Scientist: The surface this binder covers is a patchwork of loops, short helices and a bit of strand, on a gamma-glutamylcyclotransferase AIG2-like domain-containing protein from Cyanophyceae.

The target sequence is: MAESKIKFPGEVRVFVYGTLKPGEANYQKYCAGKVKVAQRGFALGELFALPMGYPAMTLGEGQVQGHLLSFADLGILKELDDLEGYHPSRQTPENLYNRQYIEIFKIQGLCLSWAWAYFMTPEQVIQLGGVPQSDGWWSGCGIRANRCYEV

The starting 72-residue minibinder is: QISFEEFRIDMAVLFDEFFRKRALIYLQYQARVEESGGVTRETFDEFQRKLSELFEDFLRKLSEIIYEFLNQ

Here is the predicted structure of the unmutated complex.
Amino acid sequence: MAESKIKFPGEVRVFVYGTLKPGEANYQKYCAGKVKVAQRGFALGELFALPMGYPAMTLGEGQVQGHLLSFADLGILKELDDLEGYHPSRQTPENLYNRQYIEIFKIQGLCLSWAWAYFMTPEQVIQLGGVPQSDGWWSGCGIRANRCYEV
Amino acid sequence: QISFEEFRIDMAVLFDEFFRKRALIYLQYQARVEESGGVTRETFDEFQRKLSELFEDFLRKLSEIIYEFLNQ
């Protein structure tokens, strides 16, 4: 149970590990100018790269590295849900990702905060051809392939 | 008017959204086929309609991005 639920009205926290990270393809459109605080952290789970150029996290015991983003407006969740193909009225298999409220940790393992994060099921990852990312870090080099395959 | 770097970012966002929506349409189609015990005309027609709408939207957005870059 999270004890550090902050009382700031309208504040919402989202853990991002893929295209929404600072410096990744979707950050500018969805996050820039709206993020009040960005901090490095990790979540418990397993990280996969999808051949289509975005990643997914499943539940699990690994460490998925990313950023905790704080927003001042709950309206951000509607925009992120649309990007991630999530609607609360649909069954889990009918969403691309499913949003869960999870604990986020600092690099040294201390609880940092609770935040929303987007998950796939293991079945969906298999269906979409996911490749494990053992270091828990995903880079969008696939969308900008030229830079990742330097020389 | 947009820079080349803005153009590359806009293109990356466009393709990312396209592939996400295509994956969602495919997963939903598979779920409905499984629920129905096989492909039906109704589920196949809905699947094709959703893909067509996605491609039309994609092409329109692609044209807008290209136009903005070329007409600076």
């Amino acid at each position: 149970m999270a004890e550090s639920k902050i009382k700031f009205p309208g504040e919402v926290r989202v853990f991002v590990y893929g295209t929404l990270k600072p410096g990744e393809a979707n950050y500018q459109k969805y996050c820039a100018g709206k993020v009040k605080v960005a901090q490095r952290g990790f979540a418990l789970g397993e990280l996969f790269a999808l051949p289509m150029g975005y990643p997914a996290m499943t539940l699990g015991e690994g460490q998925v590295q990313g950023h905790l983003l704080s927003f001042a407006d709950l309206g951000i969740l509607k925009e992120l849900d649309d990007l991630e193909g999530y609607h609360p009225s649909r069954q889990t298999p009918e969403n691309l990702y499913n949003r869960q409220y999870i604990e986020i940790f600092k690099i040294q393992g201390l609880c940092l905060s609770w935040a929303w994060a987007y998950f796939m099921t293991p079945e969906q990852v298999i269906q979409l051809g996911g490749v494990p990312q053992s270091d828990g870090w995903w880079s969008g080099c696939g969308i900008r392939a030229n830079r990742c395959y330097e020389v | 008017q947009i820079s080349f770097e803005e153009f590359r970012i806009d293109m990356a966002v466009l393709f990312d959204e396209f592939f996400r929506k295509r994956a969602l349409i495919y997963l939903q189609y598979q779920a409905r086929v499984e629920e129905s015990g096989g492909v039906t005309r109704e589920t196949f027609d809905e699947f094709q309609r959703k893909l067509s709408e996605l491609f039309e939207d994609f092409l329109r957005k692609l044209s807008e991005i290209i136009y903005e870059f070329l007409n600076q």

Colleague: All structures and outcomes here come from computer predictions of the complex, not from measurement. The binder meets the target with its first helix. Each candidate is compared with the reference, the best design so far.

Scientist: The first candidate has A12->I, F19->L and L24->Y. Binder A12 grazes target A25 and I143, F19 rests on target M52, and L24 on target N95 and L96.

Colleague: It ranks far lower, with no reliable pose. Added bulk at 12 or 24 may be responsible, but the three edits can't be separated.

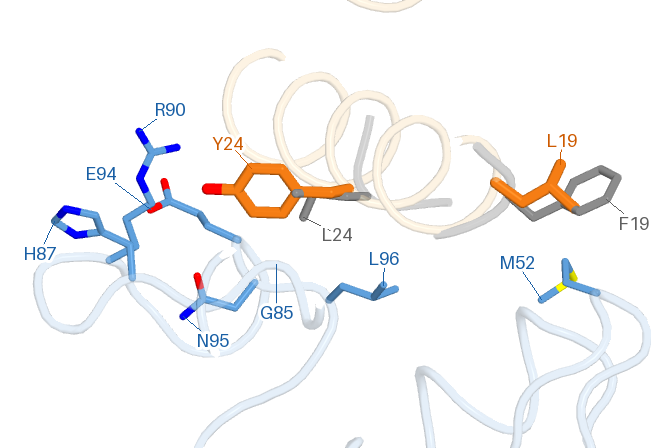
L24->Y and F19->L near target M52, N95 and L96, with old side chains gray, new ones orange and target residues blue. In every panel, a dashed line is a polar contact in that particular model; the text follows the consensus of the predictions, so the two can differ.

Scientist: What about R20->Q alone? This arginine hydrogen-bonds to target T19, lies against Y54, L83 and L96, and forms a salt bridge with E84.

Colleague: That is expected to be a much weaker binder, and its placement is uncertain. Glutamine is shorter and neutral, so it probably can't both span those side chains and pair with the acid.

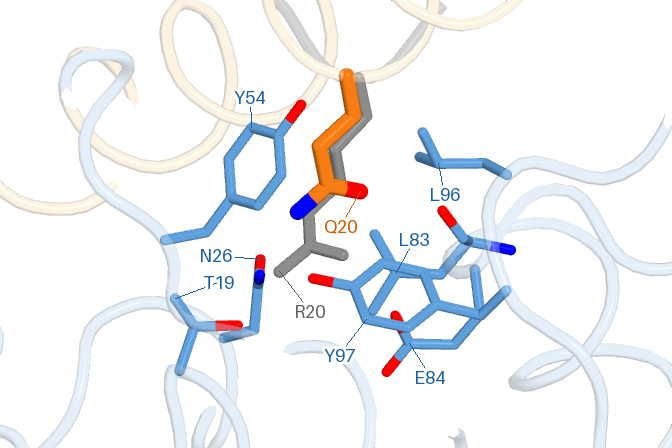
R20->Q overlaid on the reference pose, near target T19, Y54 and E84.

Scientist: Next are S3->T, A23->G, L62->R and F69->Y. Only A23 reaches the target, brushing its Y54, L96 and L128.

Colleague: The design ranks far lower and has no dependable pose. Glycine could loosen the first helix, or arginine could disturb the second's packing.

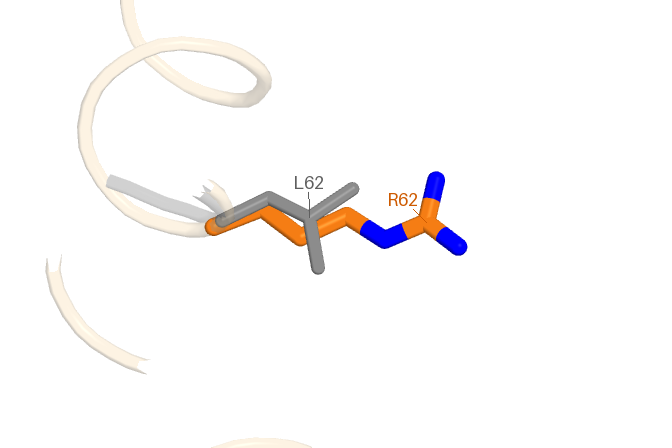
L62->R overlaid on the reference pose, with no target residue close enough to draw.

Scientist: And F19->N, A23->G and L27->D? Besides the contacts of 19 and 23, that involves L27, which lies on target L96, Q124 and Q127.

Colleague: Much weaker binding is predicted, with no clear docking. Stripping nonpolar surface from three successive helical turns is a plausible cause.

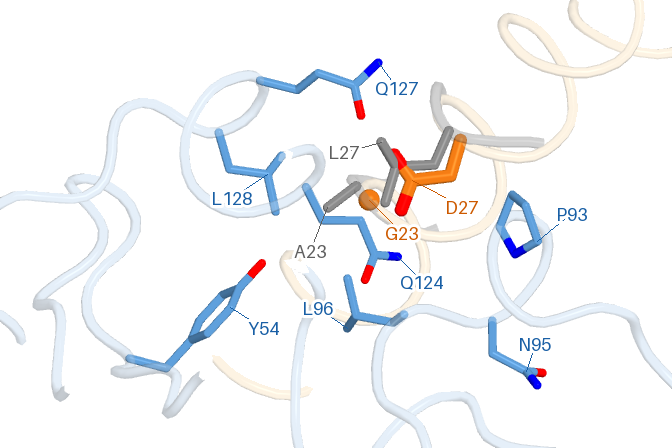
L27->D and A23->G overlaid on the reference pose, near target L96, Q124 and Q127.

Scientist: Take V13->S, R20->Q and L24->A. V13 skims target A25, N26 and K29, R20 pairs with target E84, and L24 covers target N95 and L96.

Colleague: It ranks far lower, without a trustworthy pose. R20->Q does that alone, so we learn little about the others.

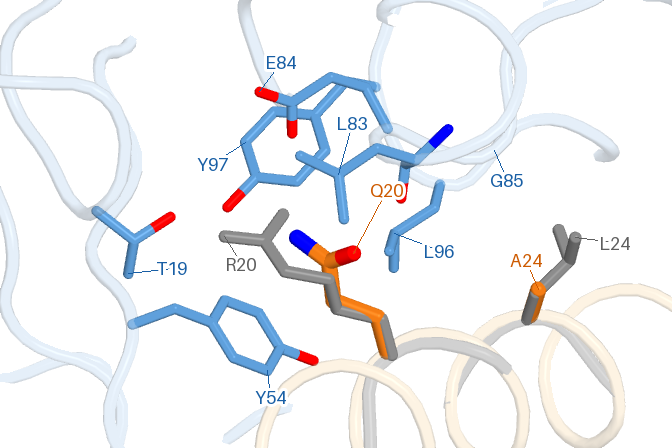
R20->Q and L24->A overlaid on the reference pose, near target E84 and L96.

Scientist: Now R8->E, D16->E, Q28->M and Q30->L. R8 grazes target R144, and D16 hydrogen-bonds to target N26. Binder Q28 lies against target E94 and hydrogen-bonds to its backbone, while Q30 has no steady partner.

Colleague: This one is expected to be a much weaker binder. E8 has no steady contact, E16 bonds to target T19 and N26, and L30 meets target Q127. M28 still touches target E94 but loses the hydrogen bond, which may be part of the cost.

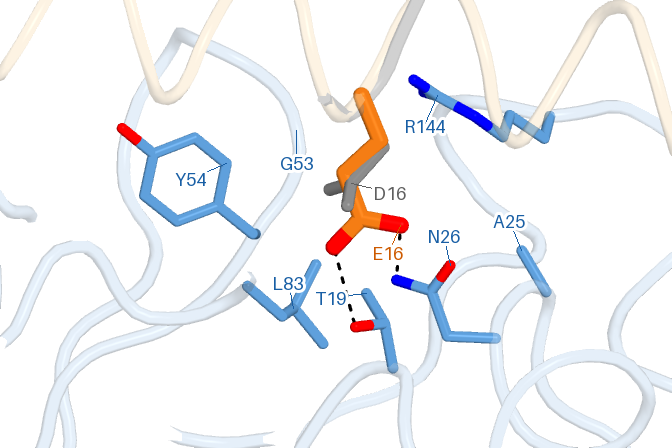
D16->E near target T19 and N26.

Scientist: How about F19->L, R20->I and R32->S? F19 sits on target M52, R20 bridges to target E84, and R32 has no regular contact.

Colleague: Its rank is far lower, and no convincing complex emerges. Isoleucine can make neither of arginine's polar links, so I suspect position 20.

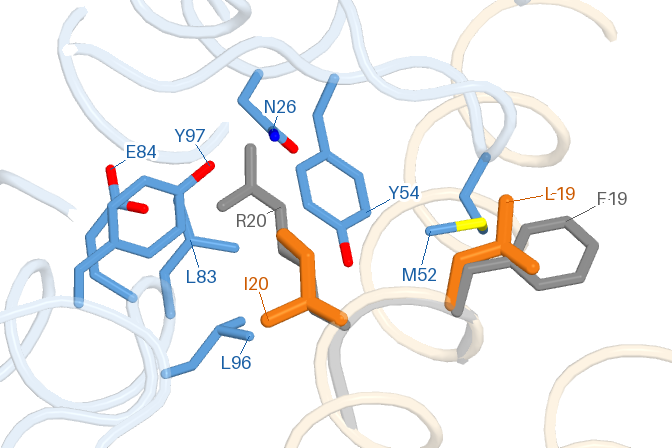
R20->I and F19->L overlaid on the reference pose, near target M52, Y54 and E84.

Scientist: And A23->L alone, where alanine just reaches target Y54, L96 and L128?

Colleague: It ranks lower. L23 presses on target L96 and L128, and binder A31 gains contact with target E94. But binder F19 leaves target M52, L24 leaves target L96, and binder Q28 loses its hydrogen bond. The larger side chain seems to shift the helix off its seat.

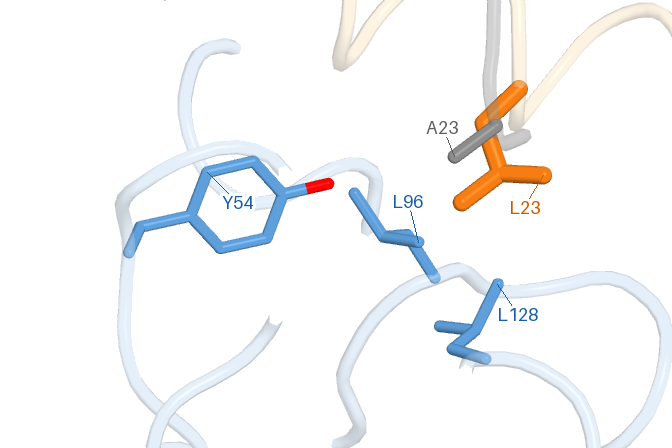
A23->L near target Y54, L96 and L128.

Scientist: Then D16->L, R20->F and Q30->N. D16 bonds to target N26, R20 to target T19 and E84, and Q30 has no lasting contact.

Colleague: A much weaker binder is expected, with the pose unresolved. Nonpolar side chains at 16 and 20 would probably leave those polar partners unsatisfied.

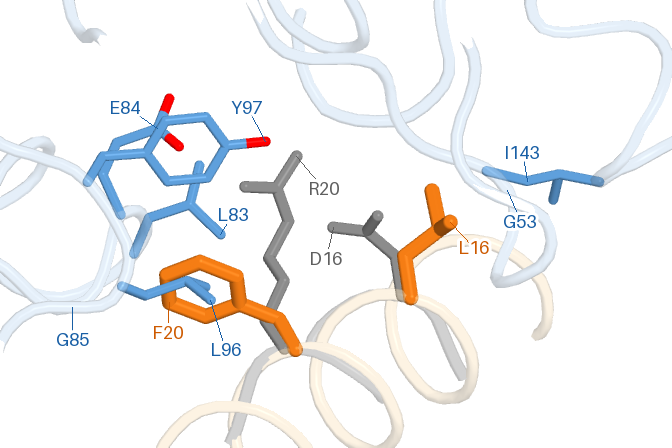
R20->F and D16->L overlaid on the reference pose, near target L83, E84 and L96.

Scientist: What does R20->E do, at the residue paired with target E84?

Colleague: It ranks far lower, with no credible pose. An acid facing an acid should repel, though since neutral glutamine also fares badly, losing arginine may be enough.

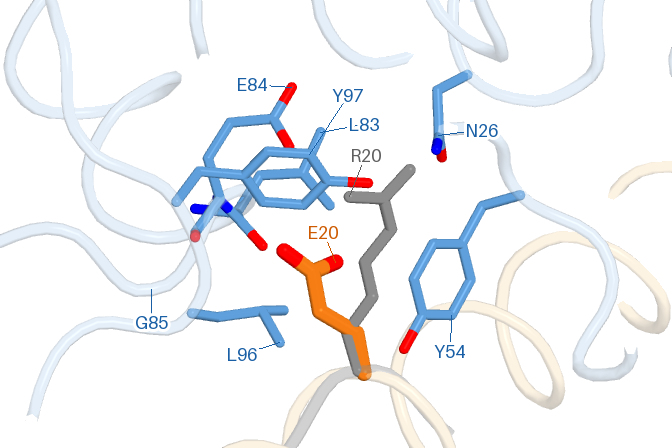
R20->E overlaid on the reference pose, near target Y54, L83 and E84.

Scientist: And Q30->L by itself, where glutamine has no steady partner?

Colleague: That is expected to be a stronger binder, and it becomes the reference. L30 lies against target Q127, binder A23 settles on target L128, and R8 hydrogen-bonds to the backbone of target I143. Leucine likely extends the nonpolar face, so the earlier loss involving it points to its companion edits.

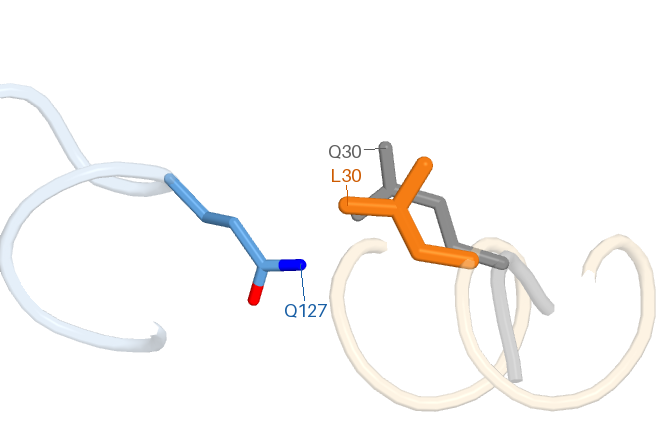
Q30->L beside target Q127.

Scientist: Next, R20->Q, A23->G, L24->V and L30->S. Those residues touch target E84, L128, L96 and Q127 respectively, among others.

Colleague: The candidate ranks far lower and can't be placed reliably. It trims four contacting side chains, and losing arginine could alone explain that.

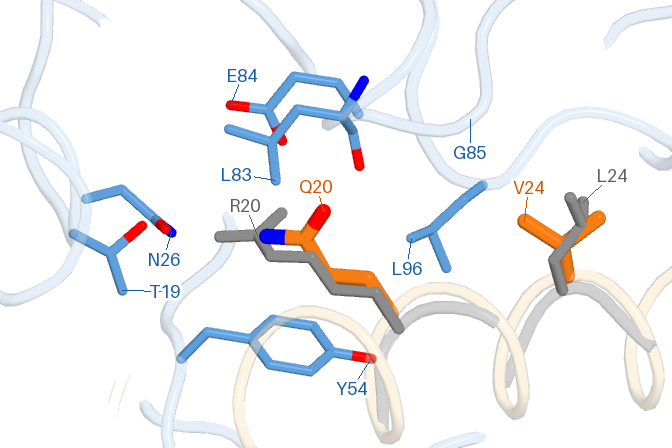
R20->Q and L24->V overlaid on the reference pose, near target T19, E84 and L96.

Scientist: What about I9->F, V13->E, F19->V and Q28->P? I9 and V13 brush target A25, F19 meets target M52, and binder Q28 bonds to target E94.

Colleague: Predicted binding is much weaker, with no settled pose. Proline lacks the backbone NH that a helix needs, making it one suspect among four.

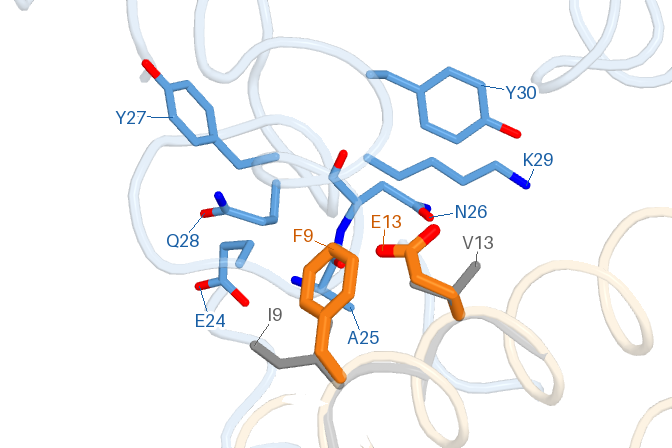
I9->F and V13->E overlaid on the reference pose, near target A25, N26 and K29.

Scientist: Now F19->L, A31->V and F55->I. F19 rests on target M52, A31 grazes target E94, and F55 has no steady target contact.

Colleague: This ranks higher, and all three edits enter the reference. L19 keeps target M52, and its backbone hydrogen-bonds to target Y54. V31 covers target P93 and E94, while I55 stays off the interface. A closer fit at 19 or 31 may explain the gain, but neither is isolated.

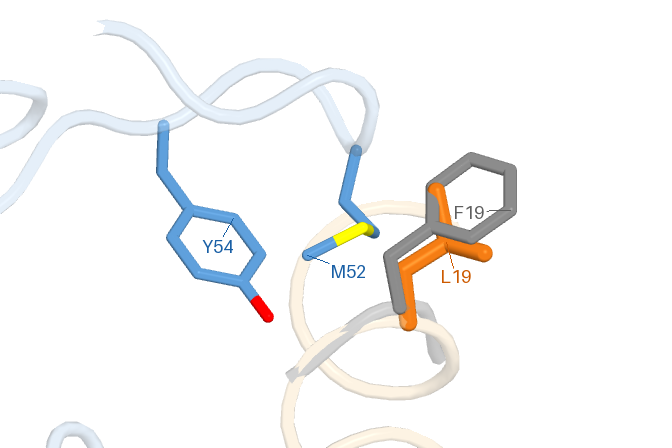
F19->L near target M52 and Y54.

Scientist: And E6->Q, R22->S, E64->K and F69->Y? None of the old residues touches the target consistently.

Colleague: It is expected to be a stronger binder and takes over as the reference. Q6 hydrogen-bonds to target Q28, which binder I9 now also contacts, although binder E17 loses its hydrogen bond to target Y30. The other three edited residues make no steady contact. The new bond may help, but the credit belongs to the set.

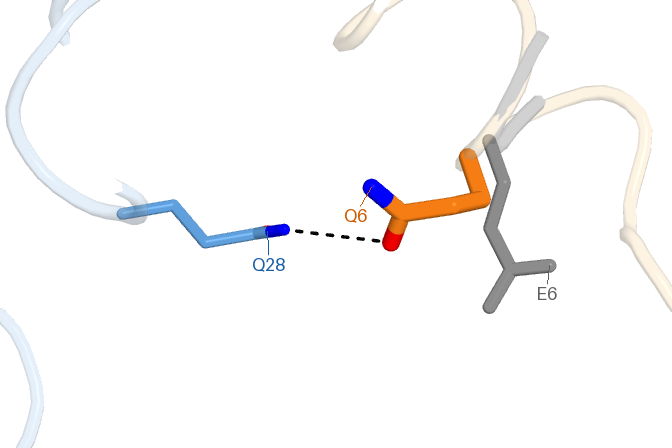
E6->Q beside target Q28.

Scientist: Consider V13->M, L24->F, L27->W and Q28->T. V13 skims target N26, both leucines lie on target L96, L27 also reaches target L128, and binder Q28 bonds to target E94.

Colleague: It ranks far lower, and the docking is uncertain. Two aromatic rings may overcrowd the area around target L96.

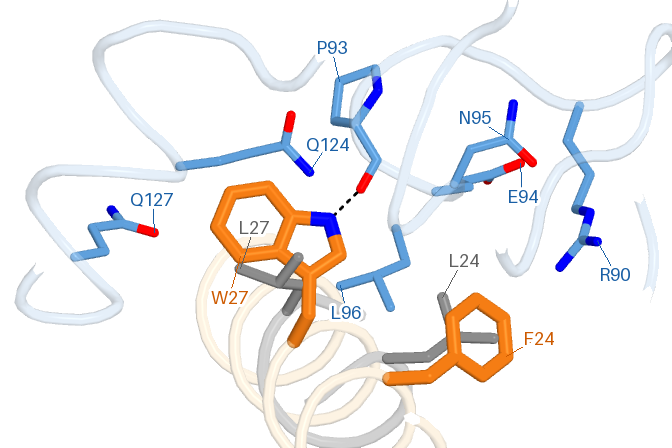
L27->W and L24->F near target N95, L96, Q124 and Q127.

Scientist: What about L24->Y alone, on target N95 and L96?

Colleague: A much weaker binder is expected. Y24 keeps both contacts and adds packing and a hydrogen bond with target R90, so the contacts don't explain the drop. The ring may simply fit less well than leucine.

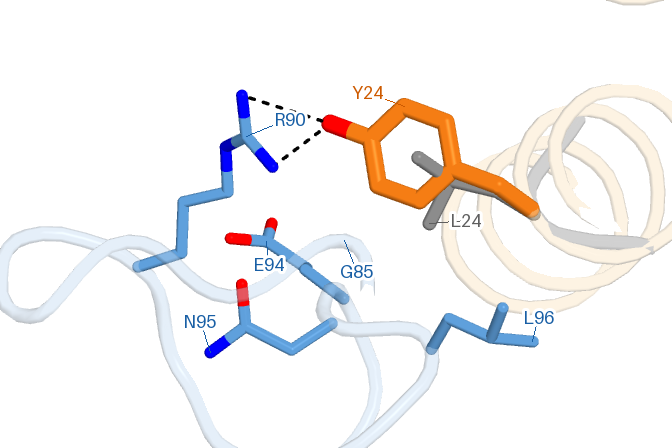
L24->Y near target R90, N95 and L96.

Scientist: And R20->L, L24->Q and L30->F, whose old residues meet target E84, L96 and Q127 respectively?

Colleague: That ranks far lower, with no reliable arrangement. As in every candidate lacking R20, the missing salt bridge and hydrogen bond are likely contributors.

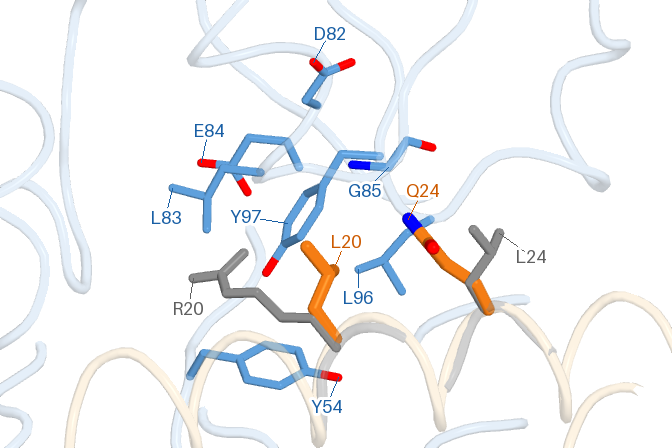
R20->L and L24->Q overlaid on the reference pose, near target Y54, E84 and L96.

Scientist: Which design is best overall?

Colleague: The one carrying E6->Q, F19->L, R22->S, Q30->L, A31->V, F55->I, E64->K and F69->Y. It ranks far higher than the start, and its predicted interface is confident.

Its sequence is: QISFEQFRIDMAVLFDEFLRKSALIYLQYLVRVEESGGVTRETFDEFQRKLSELIEDFLRKLSKIIYEYLNQ

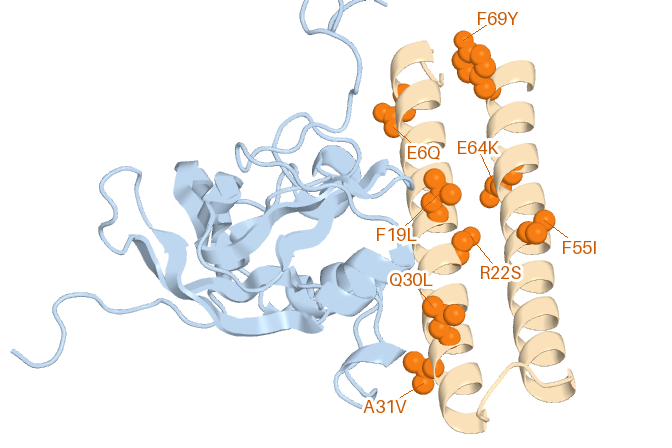
The whole final complex, with the target pale blue, the binder pale orange and side chains differing from the start as orange spheres.

Scientist: So what does this target want from a binder?

Colleague: The predictions favor arginine at binder position 20, reaching past target Y54, L83 and L96 to T19 and E84. Around it they favor moderate nonpolar side chains: leucines at 19, 24, 27 and 30 against target M52, L96, L128 and Q127, a small alanine at 23, and valine at 31 against target P93. Binder Q6, D16 and Q28 supply hydrogen bonds to target Q28, N26 and the E94 backbone. Support is firmest at 20, 23, 24 and 30, where single edits exist.

They argue against replacing R20, enlarging 23 to leucine or putting tyrosine at 24, and less directly against glycine or proline in the binding helix. Binder E34 and E35 remain near the like charges of target E123 and E94, and whether changing them would help is untested.